# Substitutions in a nanobody against a Burkholderiales DNA-binding protein

The target was a DNA-binding protein from Burkholderiales, or possibly one domain of it. The site spanned helices and neighbouring loops, mixing arginines and polar amides with hydrophobic side chains.

Target sequence: MTEAALLDRLDKMASAMQLLAQALGTRLTREQLAQRLGIHRNTLRIRLQQDPRFPRPASDGRWLLSEIVEWEQSQHH

Starting nanobody (VHH): QVKLQESGGGLVQPGESLTLSCAVSVRLNEDWIMGWYRQAPGKQREMVASILDDGTAVYLDSVKGRFTVSRDNTKNTVKLQMNSLKPEDTAIYYCNALYFSDDAYEEYWGQGTQVTVSS

Here is the predicted structure of the unmutated complex.
């Protein structure tokens, strides 16, 4: 393995780690979450009204993607 | 700061009616989801009724047809009419206000009012 090939592999690993860190911290607006779930954004008001297990947004009105993913996985049992 | 003041709780006989009221210190608009929760001793708090600004309401199954939630956005009040009360309805009833806009999510609770239906 040449030095250039090793440096290229290390750069790609760093880029992948950066994308993962961004995905772990990604926050969704009401519109983005509605689009992800395939529902109208006003349906989120009803979902919050009716379902105590549905993730709550932070005080800025946005959800952590990681919490949404965890909730989605619990629905497949 | 948002304040919720509950009134109307008390002791009643089975089959009687009671009206709970919640006075809200801010103007109620479309961003507010208002509701009533209750908690009996040793049990988890549960949603009893919830109402949107357009009058859309949902109810706990065991109270549906007996309880009616309403709101008056001009008087900034939310009411829970409780008819045909049963001993199982005995609990502390809490007014709940949830502010949900594109930029904010904030939740507020009243201190609760006791409702006791004698057995």
């Amino acid at each position: 393995m040449t030095e250039a090939a090793l440096l290229d592999r290390l750069d790609k690993m760093a880029s992948a780690m950066q994308l993962l860190a961004q995905a772990l911290g990604t926050r969704l607006t009401r519109e983005q979450l509605a689009q992800r779930l395939g529902i109208h954004r006003n349906t989120l008001r009803i979902r919050l009204q009716q379902d105590p297990r549905f993730p709550r947004p932070a005080s800025d009105g946005r959800w952590l993607l990681s919490e949404i993913v965890e909730w989605e996985q619990s629905q497949h049992h | 700061q948002v304040k919720l003041q509950e009134s109307g709780g008390g002791l009643v006989q089975p089959g009687e009616s009671l009206t709970l009221s919640c006075a809200v210190s801010v103007r109620l608009n479309e961003d507010w989801i208002m509701g009533w929760y209750r908690q009996a001793p040793g049990k988890q708090r549960e949603m009893v009724a919830s109402i949107l600004d357009d009058g859309t309401a949902v109810y706990l199954d065991s109270v549906k047809g007996r309880f009616t939630v309403s709101r008056d956005n001009t008087k900034n009040t939310v009411k829970l009419q409780m008819n045909s009360l049963k001993p199982e309805d005995t609990a502390i009833y809490y007014c709940n206000a949830l502010y949900f806009s594109d930029d904010a999510y904030e939740e507020y609770w009243g201190q609760g009012t006791q409702v006791t239906v004698s057995s």

Numbering runs sequentially along each chain rather than following an antibody scheme. The structures were computed, not measured, so every effect on binding should be read as a prediction.

## L52V and F100L

In the starting binder, Leu52 in CDR2 rested against target Arg45 and Gln49, and Phe100 in CDR3 against target Arg30, Arg45, Leu48 and Trp63. With L52V and F100L, predicted binding improved, and this became the best design so far.

Val52 now met target Asn42 and Ile46. Leu100 lay against target Arg30, Gly61 and Trp63, its backbone hydrogen bonding to Arg30, and binder Asp31, Tyr37 and Asp53 gained polar contacts. The smaller side chains may have let the binder settle differently, though neither can be credited alone.

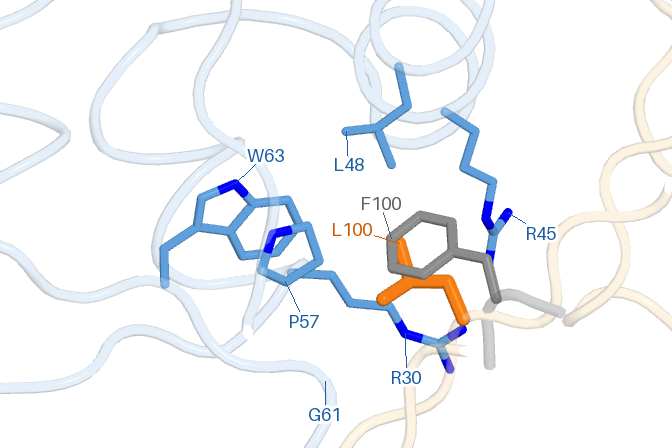
F100L is shown with the old side chain in gray, the new one in orange, and target residues including Arg30, Gly61 and Trp63 in blue. Each close-up shows one of several predicted models, with close polar atoms joined by dashes; the text goes by what most predictions agree on, which may be fewer bonds.

## D31S, I33L and A104V

In CDR1, Asp31 formed a salt bridge with target Arg30, and Ile33 touched target Arg45 and Gln49. Ala104 in CDR3 shared a backbone hydrogen bond with target Asp60. Compared with the best design so far, the binder carrying D31S, I33L and A104V showed a large loss of predicted affinity and was dropped. It could not be placed reliably on the target, leaving the cause unresolved.

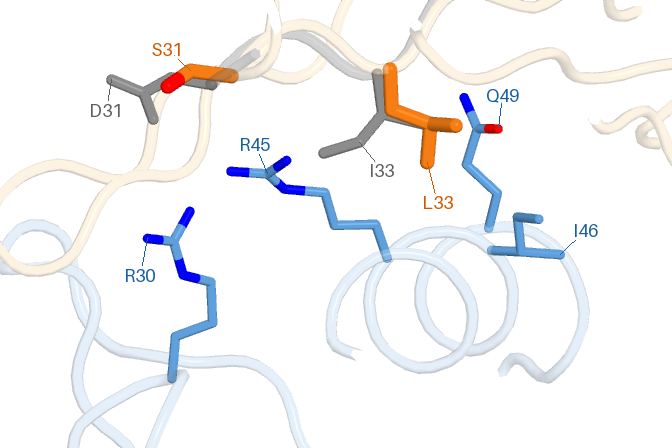
I33L and D31S are shown beside target Arg30, Arg45, Ile46 and Gln49.

## S50N, D54N and Y105W

Ser50 and Asp54 in CDR2 hydrogen bonded to target Gln49 and Asn42, respectively, while Tyr105 in CDR3 lay against target Pro57 and Ser59. The variant with S50N, D54N and Y105W was expected to bind far less strongly and was set aside. No dependable binding geometry emerged. Added bulk or the lost charge could have been responsible.

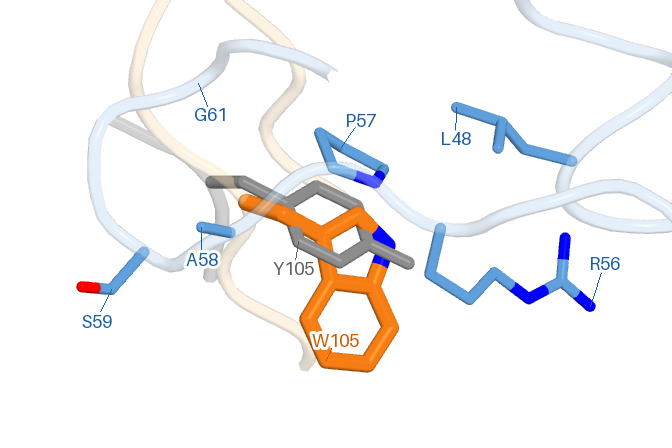
Y105W is laid onto the earlier design's pose, near target Arg56, Pro57 and Ser59.

## E30N

Glu30 in CDR1 hydrogen bonded through its backbone to target Arg45. The predicted outcome of E30N was a loss of binding, so glutamate stayed.

Asn30 preserved that bond, and binder Asp103 even gained a salt bridge with target Arg62, so the contacts did not explain the loss. Removing a negative charge near an arginine-rich surface may have weakened the attraction.

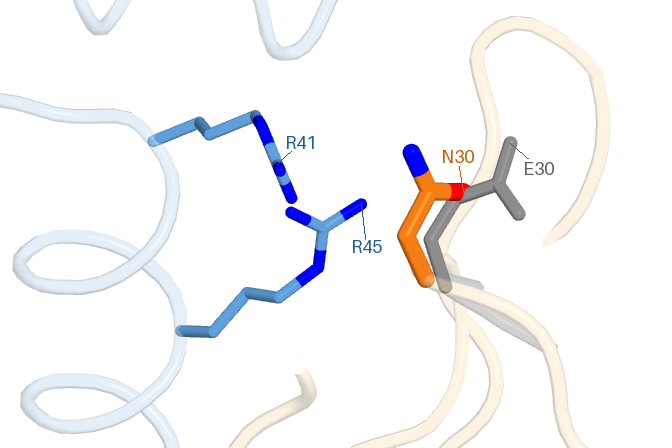
E30N is shown with target Arg41 and Arg45.

## I33D

Binder Ile33 leaned on target Arg45 and Gln49. With I33D, modelled binding was essentially unaffected, and isoleucine was retained.

Asp33 formed a salt bridge with target Arg45 but no longer touched Gln49, which also lost its hydrogen bonds from binder Tyr37 and Asn96. The new charge pair plausibly just offset those losses.

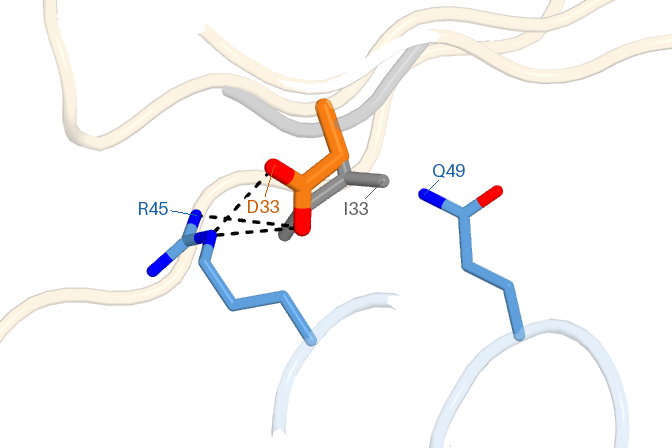
I33D is shown with target Arg45 and Gln49.

## I33V, V52P and D54P

Binder Ile33 contacted target Arg45 and Gln49, Val52 touched target Asn42 and Ile46, and Asp54 hydrogen bonded to that same asparagine. Relative to the best design so far, I33V, V52P and D54P brought a steep fall in computed affinity and were discarded. The binder had no trustworthy placement. Proline restricts the backbone and lacks an amide hydrogen, so two of them may have distorted CDR2.

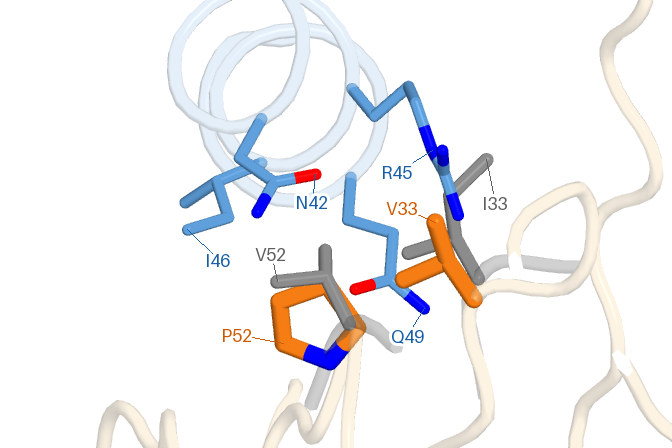
V52P and I33V are shown against target Asn42, Arg45, Ile46 and Gln49.

## D54E

Binder Asp54 hydrogen bonded to target Asn42. The D54E variant was predicted to bind less strongly and was not kept.

Glu54 made no persistent contact, and binder Tyr37 and Leu98 lost contacts with target Gln49 and Leu48, respectively. Since the charge was unchanged, the extra methylene was probably a poorer fit.

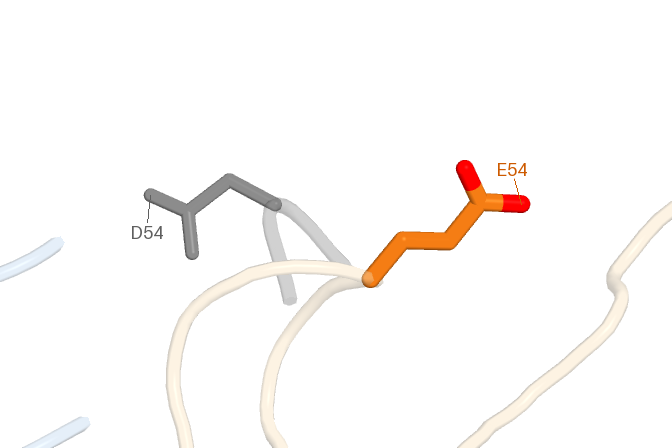
D54E is shown with the old binder laid onto the new pose and no target residue near enough to draw.

## V58S and L100F

Val58 in CDR2 touched target Ile46, and binder Leu100 sat against target Arg30, Gly61 and Trp63. The computed result of V58S and L100F was a large loss of binding, and neither was kept.

No convincing complex emerged. Phenylalanine had been accommodated in the starting design, so its size alone seemed an incomplete explanation. Putting a polar serine beside target Ile46 may also have mattered.

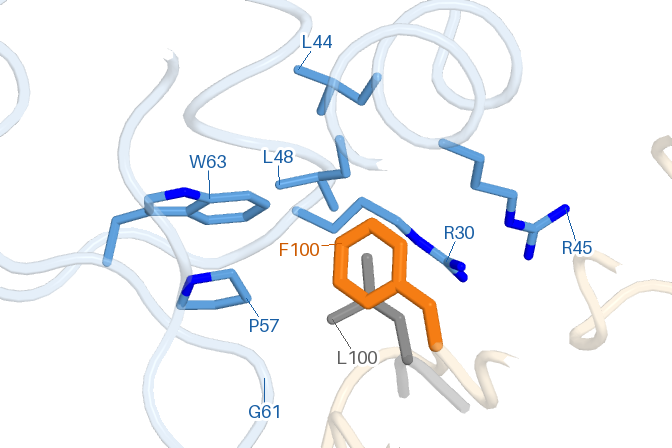
L100F is shown among target residues including Arg30, Arg45, Leu48 and Trp63.

## V52G, D54G and V58L

Binder Val52, Asp54 and Val58 together covered target Asn42 and Ile46. With V52G, D54G and V58L, predicted binding suffered, and the variant was dropped.

Neither glycine held a lasting contact, Leu58 shifted to target Gln50, and binder Asp53 lost its hydrogen bond to target Asn42. CDR2 seemed to have loosened its grip on the helix.

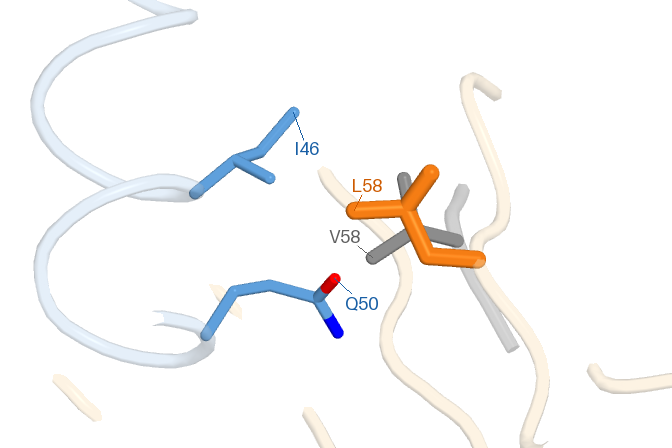
V58L is shown with target Ile46 and Gln50.

## G35S, N96Q and Y105A

Gly35 in CDR1 grazed target Gln49, to which Asn96 in CDR3 hydrogen bonded, and binder Tyr105 covered target Pro57 and Ser59. Against the best design so far, the binder with G35S, N96Q and Y105A showed much lower predicted affinity and was discarded. Its position was uncertain, so crowding at target Gln49 and loss of the aromatic ring remained only candidate explanations.

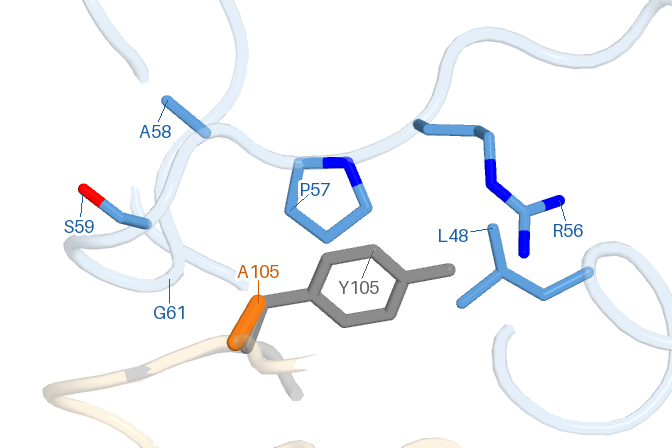
Y105A is shown near target Leu48, Arg56, Pro57 and Ser59.

## D31G

Binder Asp31 was paired with target Arg30. The D31G variant was expected to bind much more weakly, and aspartate stayed. No reliable arrangement was found. In this background, the charge or the firmer backbone of aspartate apparently helped hold CDR1 in place.

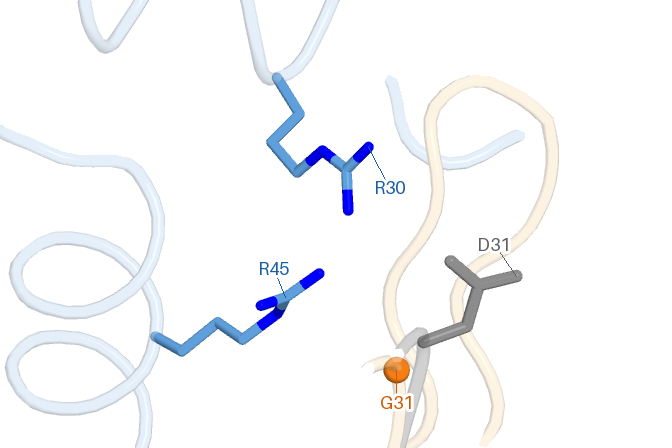
D31G is shown with target Arg30 and Arg45.

## Y105F

Binder Tyr105 lay on target Pro57 and Ser59, sharing a backbone hydrogen bond with the latter. The predicted outcome of Y105F was improved binding, making this the best design so far.

Phe105 kept those contacts and added target Arg56, while binder Asp103 and Glu107 gained salt bridges with target Arg62 and Arg56, respectively. Removing the hydroxyl probably let the ring and its loop seat more closely.

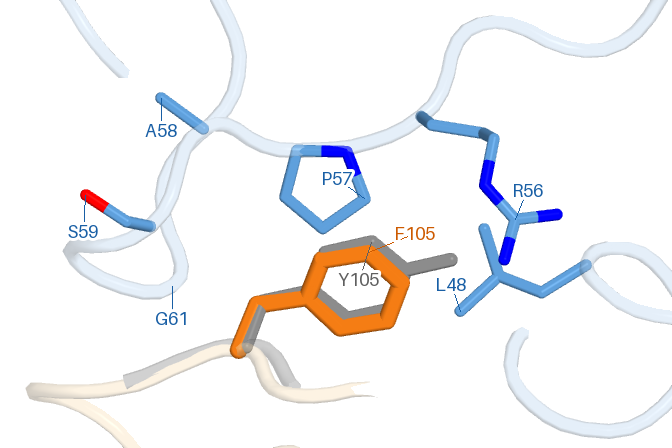
Y105F is shown near target Leu48, Arg56, Pro57 and Ser59.

## D31G and N96L

Binder Asp31 now formed salt bridges with both target Arg30 and Arg45, and Asn96 hydrogen bonded to target Gln49. With D31G and N96L, modelled binding suffered badly, and both were dropped. The complex could not be modelled with confidence. Because D31G had already been damaging alone, the cost of the leucine could not be separated.

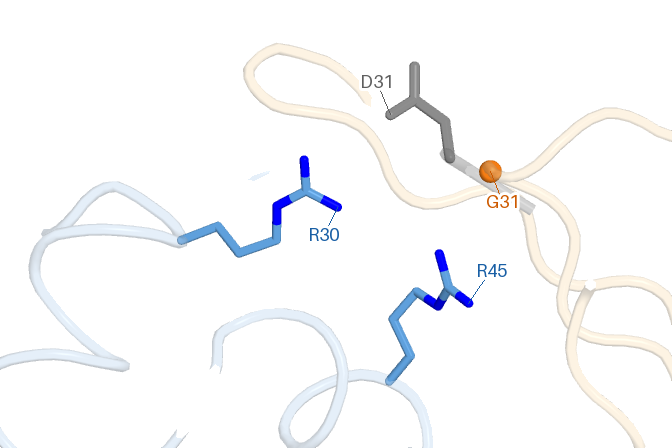
D31G is shown beside target Arg30 and Arg45.

## D31G, I33V and D103R

Binder Asp31 paired with target Arg30 and Arg45, Ile33 touched target Arg45 and Gln49, and Asp103 in CDR3 paired with target Arg62. Compared with the best design so far, the binder carrying D31G, I33V and D103R gained predicted affinity and took its place.

The Gly31 backbone hydrogen bonded to target Arg45, as did that of binder Leu100. Val33 touched target Arg45, Ile46 and Gln49, its backbone bonding to Gln49. Arg103 only skimmed target Ser59 to Gly61, and binder Asp54 lost its bond to target Asn42. The effect of glycine evidently depended on its company. Perhaps the smaller valine let backbone bonds replace the salt bridges, but no variant isolated that effect.

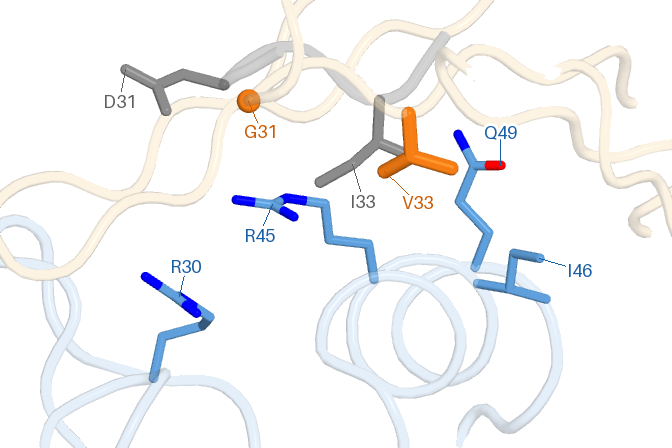
I33V and D31G are shown with target Arg30, Arg45, Ile46 and Gln49.

## G35R, S101T and D102R

Binder Gly35 brushed target Gln49, and Ser101 in CDR3 lightly touched target Arg30, Arg45 and Gly61. Binder Asp102 formed a salt bridge with target Arg30 and hydrogen bonded to the backbone of Arg30 and Glu31, despite the latter's like charge. The variant with G35R, S101T and D102R was predicted to bind far less strongly and was rejected.

It had no credible placement. Reversing the charge beside target Arg30 was a likely contributor, as was arginine's bulk at binder position 35.

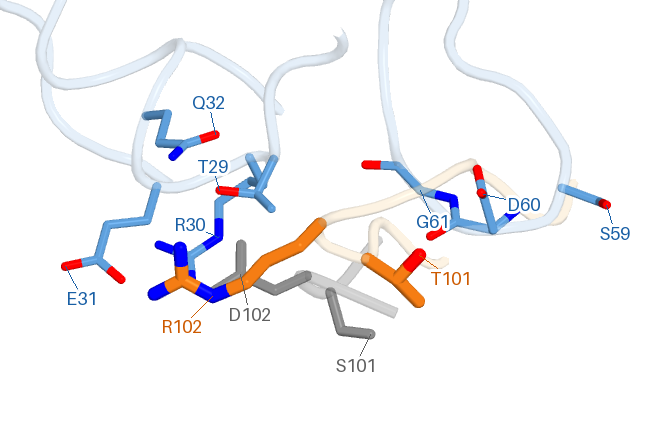
D102R and S101T are laid onto the earlier design's pose, near target Thr29, Arg30 and Glu31.

## D102S, R103H and E107D

In CDR3, Asp102 and Glu107 paired with target Arg30 and Arg56, respectively, while Arg103 grazed the target loop around Asp60. The computed outcome of D102S, R103H and E107D was a large loss of binding, and none was kept. No clear binding mode remained. Removing one carboxylate and shortening another side chain may have undone both salt bridges.

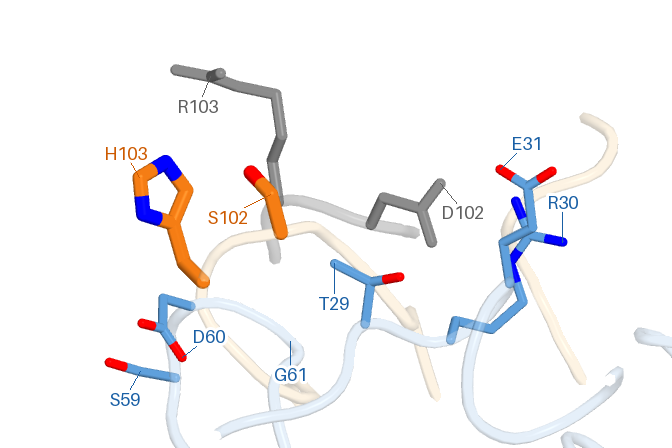
D102S and R103H are laid onto the earlier design's pose, near target Arg30, Glu31 and Asp60.

## V33A, S50P and D53E

Binder Val33 contacted target Arg45, Ile46 and Gln49, while Ser50 and Asp53 in CDR2 hydrogen bonded to target Gln49 and Asn42, respectively. With V33A, S50P and D53E, predicted binding fell sharply, and the variant was dropped.

Ala33 reached only target Arg45, Pro50 touched Gln49 without a hydrogen bond, and Glu53 found no stable partner. Binder Val52, Val58 and Leu98 also lost contacts, suggesting a poorer fit all along the helix.

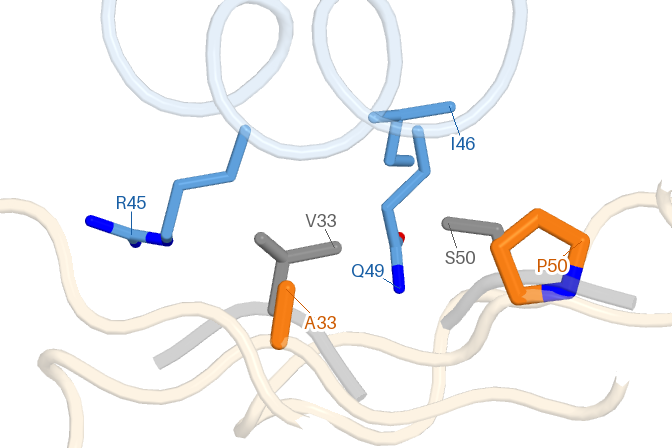
V33A and S50P are shown with target Arg45, Ile46 and Gln49.

## The final design and what the target favored

The best design overall carried D31G, I33V, L52V, F100L, D103R and Y105F. It was predicted to bind far better than the starting nanobody, with a confidently modelled interface.

Final sequence: QVKLQESGGGLVQPGESLTLSCAVSVRLNEGWVMGWYRQAPGKQREMVASIVDDGTAVYLDSVKGRFTVSRDNTKNTVKLQMNSLKPEDTAIYYCNALYLSDRAFEEYWGQGTQVTVSS

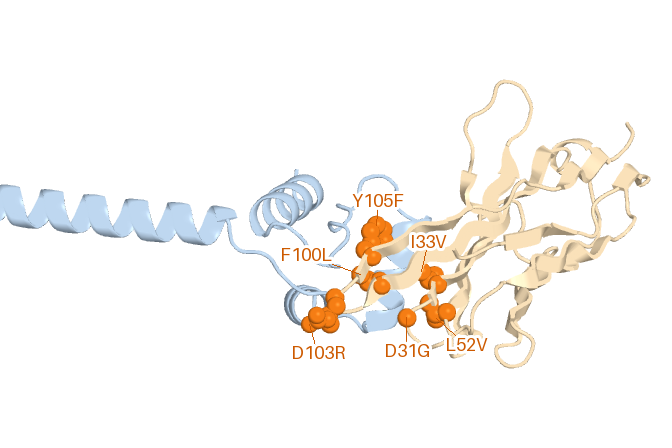
The whole final complex is shown with the target in pale blue, the binder in pale orange, and side chains that differ from the start as orange spheres.

The predictions favored compact hydrophobic side chains against the target helix, with valines at binder positions 33, 52 and 58 around target Ile46. Target Gln49 was a hub, hydrogen bonded by binder Ser50, Asn96, framework Tyr37 and the Val33 backbone, and flanked by binder Met47 and Leu98. In CDR3, the favored design placed Leu100 against target Arg30, Arg45 and Trp63. Phenylalanine outperformed tyrosine at binder position 105, where the backbone of residues 104 and 105 paired with the target loop.

The models also favored well-placed acids: binder Glu30, Asp102 and Glu107 opposite target Arg41, Arg30 and Arg56, respectively, and short aspartates at binder positions 53 and 54. Yet an added salt bridge at position 33 brought no net gain, and Gly31 was favored only alongside Val33 and Arg103. The predictions argued against prolines or glycines at the CDR2 contacts, larger residues around target Gln49, and removal of binder Asp102 or the ring at 105, although each of those warnings came from combined substitutions.